# Side-chain changes in a minibinder against a YlmC/YmxH family protein

The target was a YlmC/YmxH family sporulation protein from Tissierellia.

Target sequence: MVLNDLGGKELVNLNNGERLGIIADCDIIIDIKTGKLLTLLVPEQKLQFNIFGQSGYKEIPWDSIRKIGNDMVIVEI

Starting binder sequence: SNEYRIKAILENGTVIFKTAKNEEELKKALREVVELIEEELGDEEDDTEIEIIVQAPYGGRIILPGSKKYPDRAPEILLAYVKAMPKPAN

Predicted starting complex, target first:
Amino acid sequence: MVLNDLGGKELVNLNNGERLGIIADCDIIIDIKTGKLLTLLVPEQKLQFNIFGQSGYKEIPWDSIRKIGNDMVIVEI
Amino acid sequence: SNEYRIKAILENGTVIFKTAKNEEELKKALREVVELIEEELGDEEDDTEIEIIVQAPYGGRIILPGSKKYPDRAPEILLAYVKAMPKPAN
Repeated sequence: MVLNDLGGKELVNLNNGERLGIIADCDIIIDIKTGKLLTLLVPEQKLQFNIFGQSGYKEIPWDSIRKIGNDMVIVEI
Repeated sequence: SNEYRIKAILENGTVIFKTAKNEEELKKALREVVELIEEELGDEEDDTEIEIIVQAPYGGRIILPGSKKYPDRAPEILLAYVKAMPKPAN
């Protein structure tokens, strides 16, 4: 697994063309038992209406990646 | 800002924090966190879920979602992902 090679690429949702964010800005969730990367957490723009003061995240399953291009990583979510 | 941060959140309410100034100290800190978790929970119980979050100063966070048992190599796995985290361009 070579996460560092993807860091500059942009996540794009296949289903609606939405640009989700840059992988280098994501948090990751890993499965400690297998060592596998499970989920990318893409920060959404700060939710203006979040009265609890927390930023929202969009969860992108690692298994949703369909294609890795030069500038983009295509996911289906 | 220039420190690694480790936060372990135990289901029983205990929170463990450590920081490290570099990767060598991070490796040591990760082992210490695992040891502190074992001390808190004891050898006899694997019932407590544990979340571990590692923050590199230059990138996002690595999150281990709640799990009742961590393998002996958990610090090594976390360190490997820290090293793999994308770094900002200069």

All structures and binding outcomes described here were predicted computationally, and none was measured.

## R61M and L78R

The first candidate combined R61M in binder strand 4 with L78R in helix 2. The starting design had no reliable pose, so neither original residue had assignable contacts. Following these changes, predicted binding was reduced. The pose remained uncertain, leaving no contacts to explain the decline, and the starting sequence stayed as the working design.

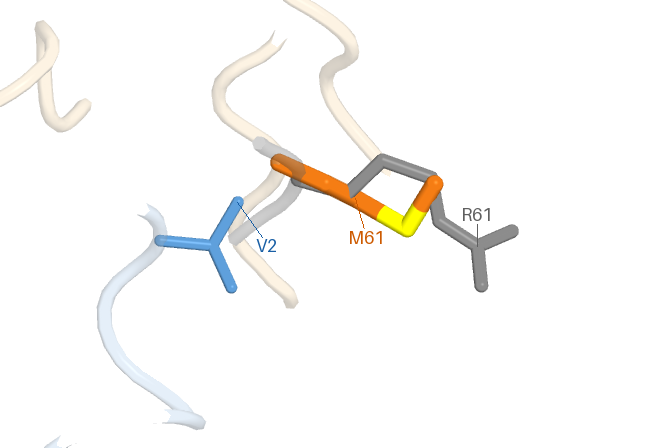
R61M near target V2, with the old binder laid onto the new pose; the old side chain is gray, the new one orange and target residues blue. The close-ups each come from a single predicted structure, whose polar contacts are dashed; only those that persist from model to model count as bonds in the text.

## F17L and E76A

F17L in strand 2 was paired with E76A in helix 2, again without known prior contacts. The result was an improvement in predicted binding, and this candidate became the working design. Neither new residue touched the target consistently. The pair may have acted through the binder's own fold, but their contributions could not be separated.

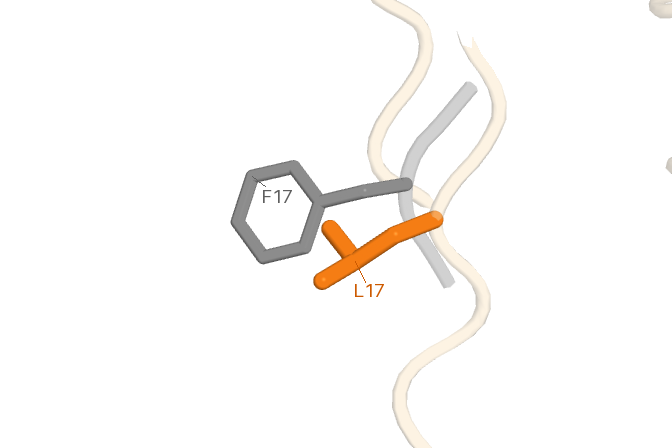
F17L, with no target residue close enough to draw.

## R31K

Binder R31, in helix 1, had no stable target contact. When lysine was introduced, the modelled complex was essentially no different, and the change was set aside. K31 kept the positive charge and likewise stayed clear of the interface.

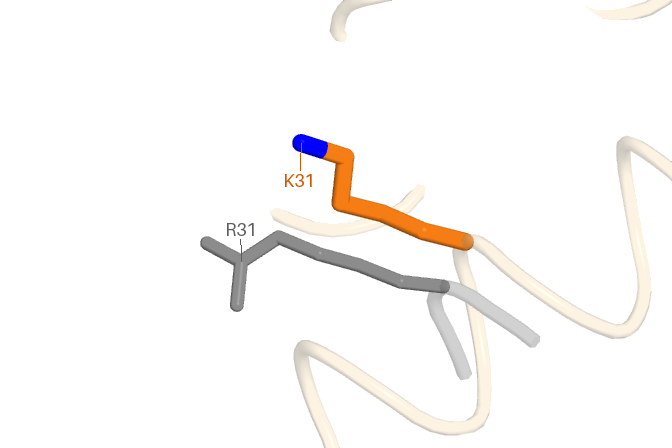
R31K, with no target residue within drawing range.

## Y81D

Y81, in binder helix 2, packed against target M1, L3, I28, I30, G35 and L37 and hydrogen-bonded to the backbone of G35 and L37. Against the working design, Y81D was predicted to bind far worse and was discarded. A reliable pose was lost. Short, charged aspartate probably could neither fill this hydrophobic site nor reach the backbone groups beyond it.

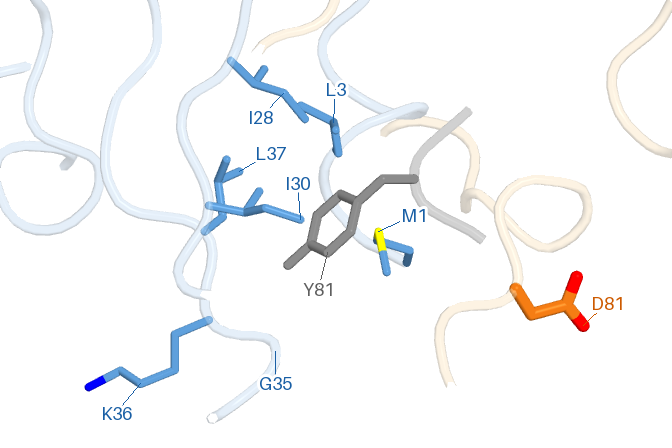
Y81D laid onto the earlier design's pose, with target M1, L3, I28, I30, G35, K36 and L37.

## Y70M and P88I

Both changes fell in binder loops, where Y70 rested on target I32 and P88 grazed A24 and D25. Following the pair, predicted binding was practically unaltered, and neither was kept. M70 still packed on I32, while I88 brushed only A24. A flexible nonpolar chain apparently could stand in for the ring at position 70.

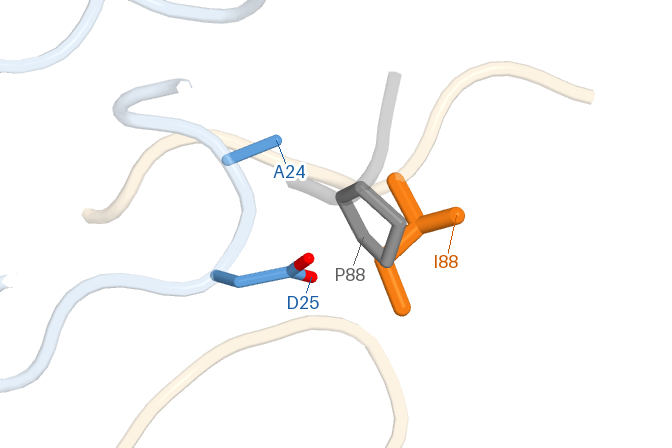
P88I beside target A24 and D25.

## L64F

L64, in binder strand 4, packed on target I30 and I32. Introducing phenylalanine brought a decline in predicted binding, so leucine stayed. The candidate had no dependable pose. A rigid aromatic ring may have fitted the two isoleucines less well than an aliphatic chain.

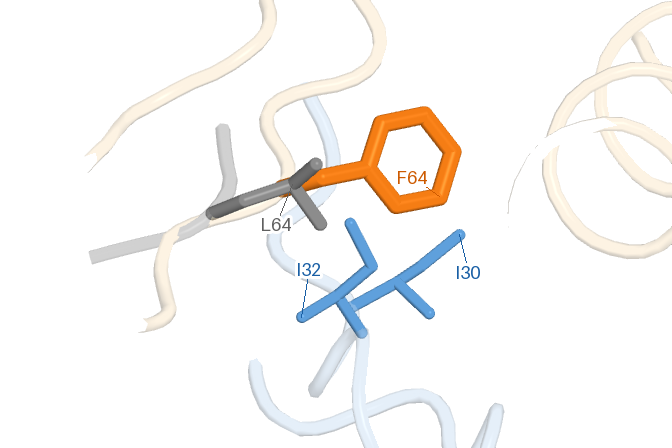
L64F with target I30 and I32.

## Y81W

Y81W replaced the binder tyrosine that lay among target M1, L3, I28 and I30 and bonded to the G35 and L37 backbone. With tryptophan, the complex was predicted to be weaker, and the change was dropped. The pose again became uncertain. Together with Y81D, this suggested that the site needed tyrosine's particular size and hydroxyl, beyond aromatic character alone.

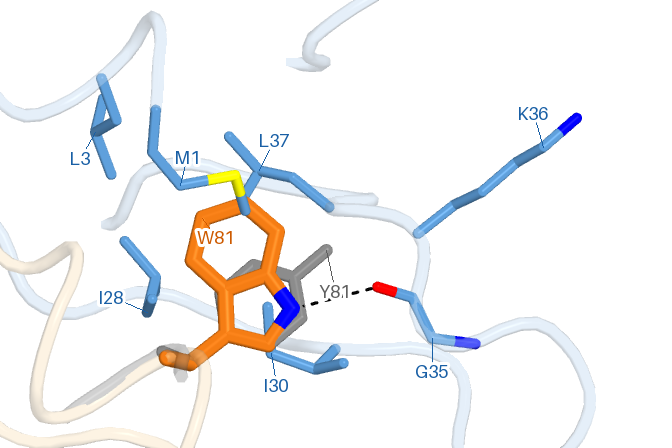
Y81W with target M1, L3, I28, I30, G35, K36 and L37.

## I63V

Binder I63, in strand 4, formed backbone hydrogen bonds with target I28 and I30. Relative to the working design, I63V was far worse in predicted binding and was rejected. No reliable pose remained. Valine can make the same backbone bonds, so those contacts did not explain why removing one carbon cost so much.

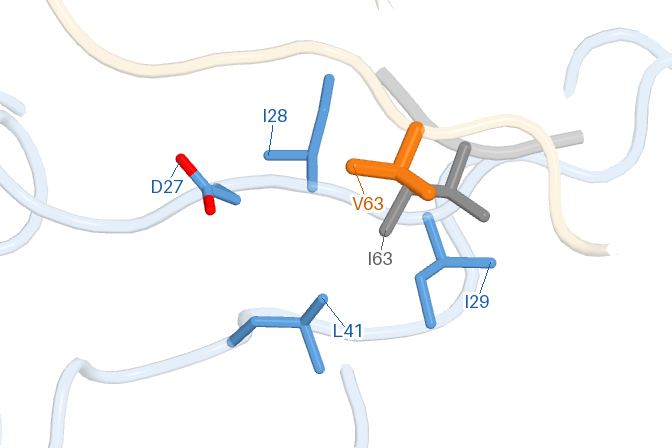
I63V with target D27, I28, I29 and L41.

## G60Y and R61Q

Binder loop residue G60 lightly touched target C26 and D27. Its neighbor R61 packed on D27, formed a salt bridge and a backbone hydrogen bond with it, and paired with the I28 backbone. Following G60Y and R61Q, predicted binding was about the same, and the working design stood.

Y60 remained peripheral, and Q61 kept everything except the salt bridge. Binder I63, Y70 and P86 gained packing on target I29, K33 and G7, respectively, while I62, A74 and A84 lost theirs on I30, I32 and L3. The salt bridge thus appeared dispensable in this combination.

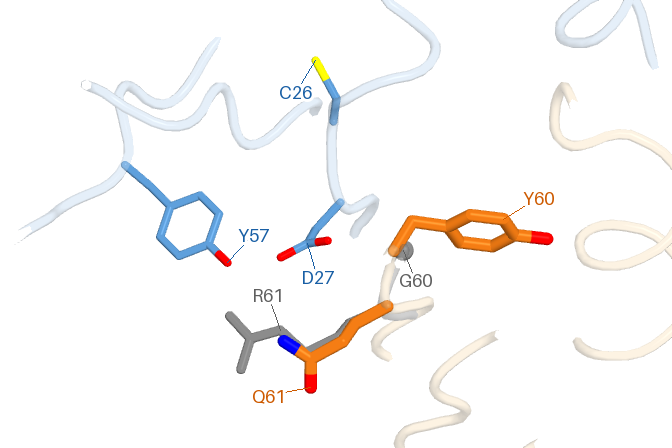
R61Q and G60Y with target C26, D27 and Y57.

## L64M

L64M altered the strand 4 leucine lying against target I30 and I32. The change gave an improvement in predicted binding and entered the working design. M64 packed on the same isoleucines. Binder Y70 gained contact with target K33 and P86 with G7, while I62 lost I30, and A74 and I77 lost I32. Methionine's flexibility may have let the binder settle slightly differently.

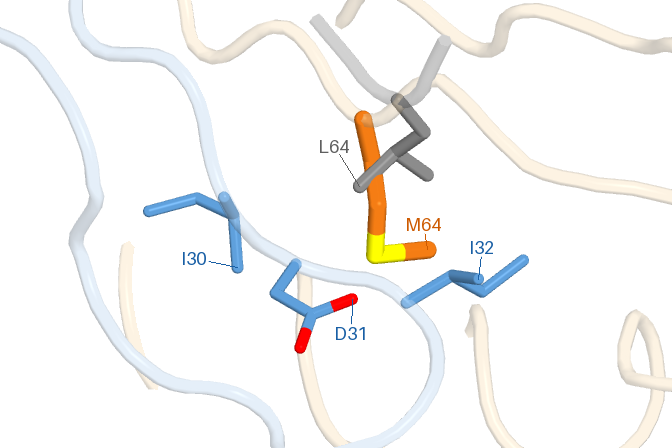
L64M with target I30, D31 and I32.

## R31K with M64 in place

R31K was applied to the updated working design, where binder R31 still lacked steady target contact. This time the modelled complex was weaker, and arginine was retained. K31 made no stable contact either. Binder I62 regained packing on target I30, and R73 lost its hydrogen bond to the K33 backbone. Local contacts did not explain why this previously neutral change now mattered.

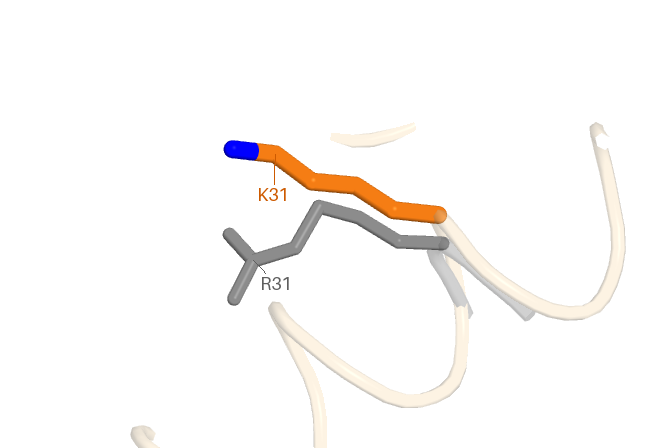
R31K, with no target residue near enough to show.

## I63K

In the working design, binder I63 now packed on target D27 and I29 as well as pairing with the I28 and I30 backbone. By comparison, I63K was predicted to bind worse and was not adopted. K63 kept the backbone bonds but lost the packing, although binder R61 gained a hydrogen bond to target Y57. With I63V, this suggested a need for isoleucine's full, branched nonpolar shape.

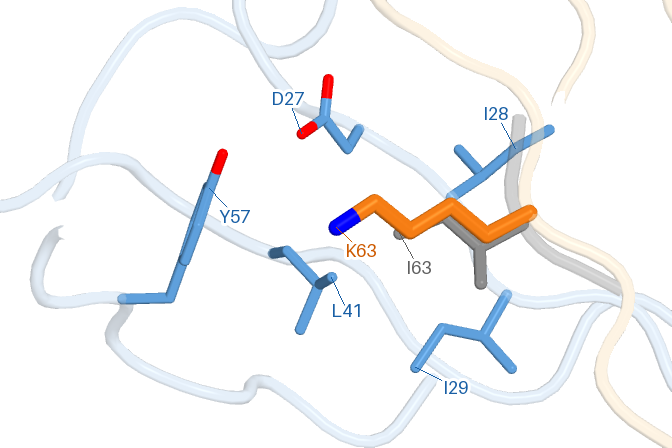
I63K with target D27, I28, I29, L41 and Y57.

## P86R

Binder loop residue P86 packed on target G7 and A24. Following P86R, predicted binding was enhanced, and the change was carried forward. R86 only skimmed G7, G8 and A24. However, binder G60 gained a backbone hydrogen bond with target A24, and A84 exchanged its backbone bond to N4 for bonds to L6 and G7. Removing proline's constraint probably allowed better backbone alignment.

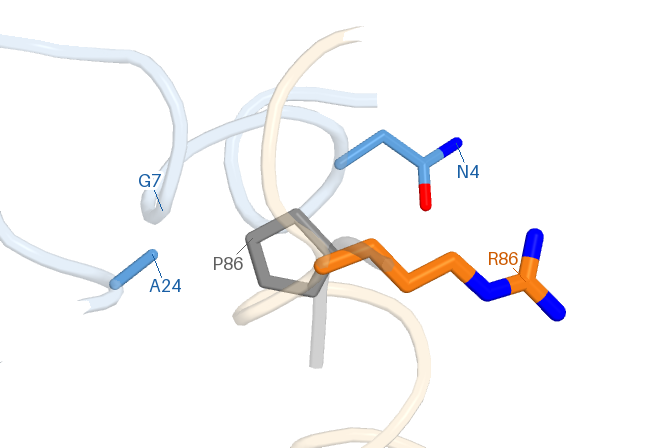
P86R with target N4, G7 and A24.

## M64F

Binder M64 sat against target I30 and I32. Introducing phenylalanine produced a steep decline in predicted binding, and methionine stayed. F64 still packed on both isoleucines, so the contacts alone did not explain the loss. As with L64F, the ring's shape was a plausible cause.

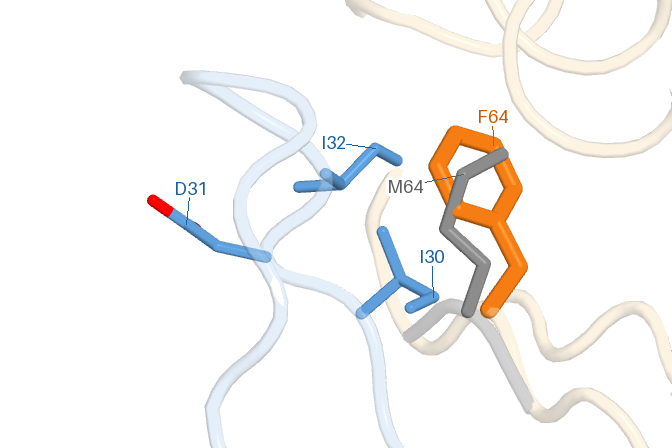
M64F with target I30, D31 and I32.

## P71V

P71, at the start of binder helix 2, had no consistent target contact. When valine was introduced, the complex was predicted to be tighter, and this candidate became the working design. V71 made only glancing contact with target I32. A small nonpolar addition or a freer backbone could have helped, but the contacts did not settle which.

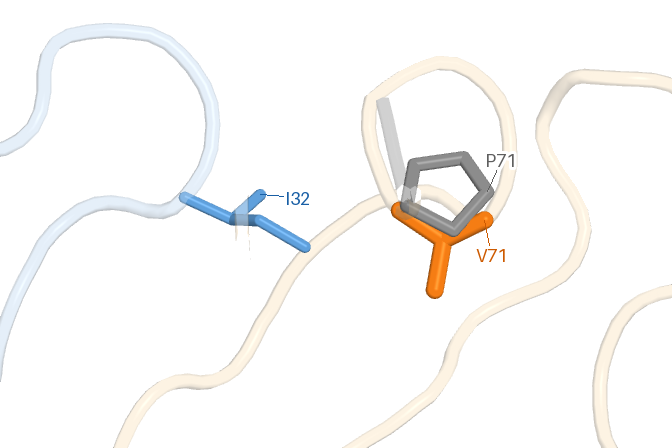
P71V beside target I32.

## M64L

M64L restored the original residue at the binder position packing on target I30 and I32. The candidate and the working design were about equivalent in predicted binding, so M64 remained. L64 held both contacts, while binder I63 gained packing on target I29 and I77 on I32. Methionine's earlier advantage seemed to depend on the surrounding sequence.

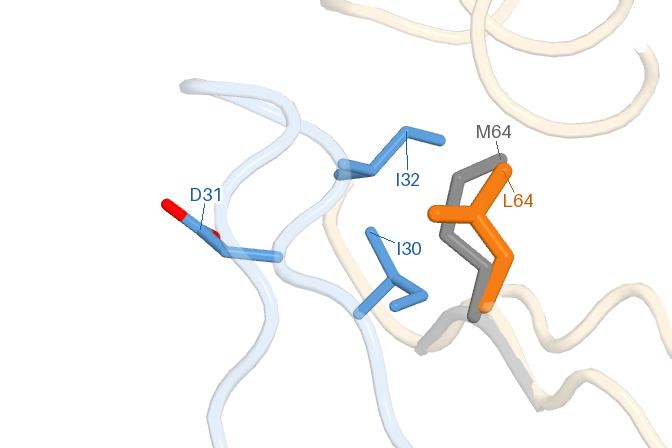
M64L with target I30, D31 and I32.

## R86H

Binder R86 lay at the fringe of target G7, G8 and A24. Following R86H, predicted binding was largely unaltered, and arginine was kept. H86 grazed only G7 and G8. This supported the inference that the earlier gain came from removing proline rather than adding a positive charge.

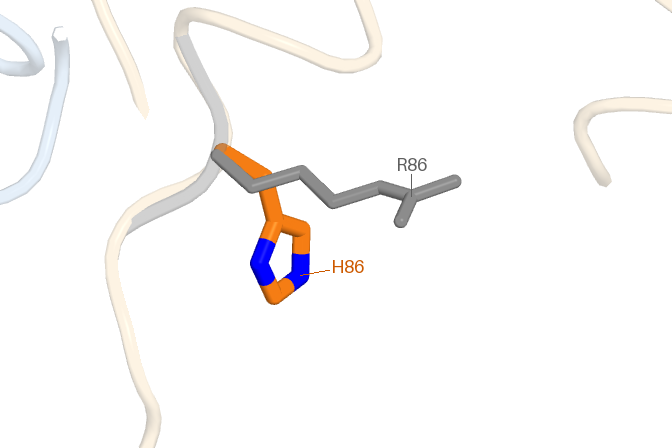
R86H, with no target residue close enough to draw.

## E45P and M64L

E45P changed a binder loop residue without steady target contact, while M64L changed the residue packed on target I30 and I32. The pair produced no real shift in predicted binding and was not kept. P45 stayed off the interface, and L64 reproduced the contacts seen with M64L alone, including the gains at binder I63 and I77. The proline therefore appeared neutral.

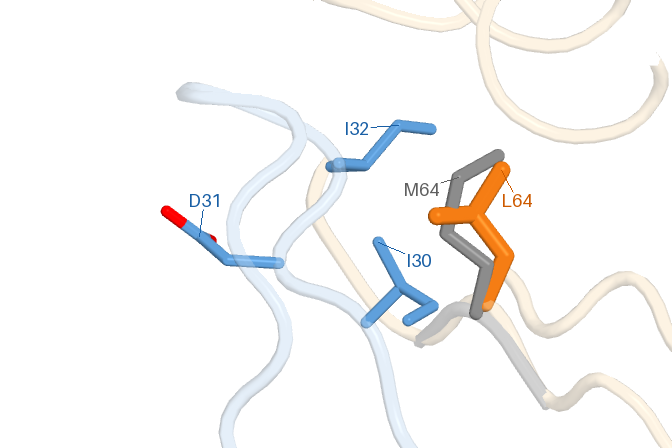
M64L shown against target I30, D31 and I32.

## P65F

P65, in binder strand 4, packed on target I29. With phenylalanine introduced, the modelled complex was about as tight as before, and proline stayed. F65 gave up that packing but formed backbone hydrogen bonds with target I30 and I32, while binder I50 gained contact with I32. Replacing proline freed a backbone NH, but the lost packing may have offset the extended pairing.

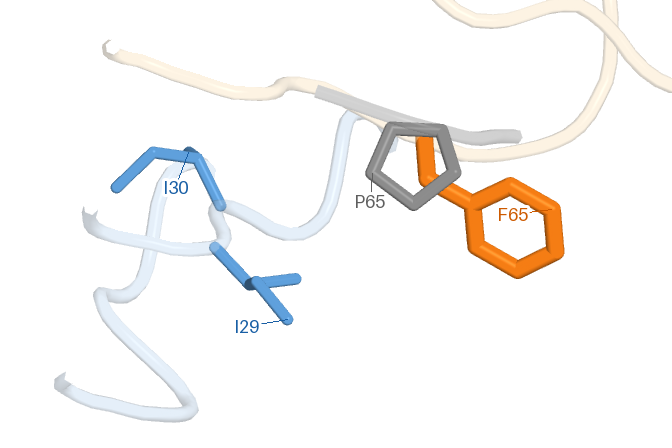
P65F with target I29 and I30.

## The final design

The best design carried F17L, L64M, P71V, E76A and P86R. It was predicted to bind far better than the starting design and had a confidently modelled interface.

Final binder sequence: SNEYRIKAILENGTVILKTAKNEEELKKALREVVELIEEELGDEEDDTEIEIIVQAPYGGRIIMPGSKKYVDRAPAILLAYVKAMRKPAN

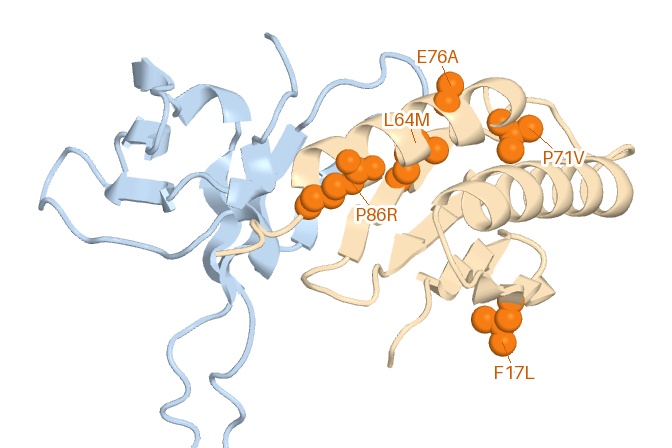
The final complex, with the target pale blue, the binder pale orange and side chains that differ from the start as orange spheres.

## What the predictions favored

The predictions favored a binder strand paired with the target's D27–I30 strand through the backbone of positions 61 and 63. Position 63 did best with isoleucine rather than valine or lysine. Position 64 needed an aliphatic chain, methionine or leucine, against target I30 and I32, and phenylalanine was disfavored there. Binder R61 formed a salt bridge with target D27, although glutamine was tolerated alongside G60Y.

On helix 2, the predictions favored tyrosine at 81, packing on target L3, I28, I30 and L37 and bonding to the G35 and L37 backbone. Both aspartate and tryptophan disrupted the pose. Binder M85 added nonpolar packing on target L6, I23 and I28, A84 bonded to the L6 and G7 backbone, and K87 paired with D25, although these positions were never varied.

At the edges, positions 65, 70 and 88 tolerated the nonpolar replacements tried. Proline was best avoided at 71 and 86, where the predictions favored valine at the former and arginine or histidine at the latter.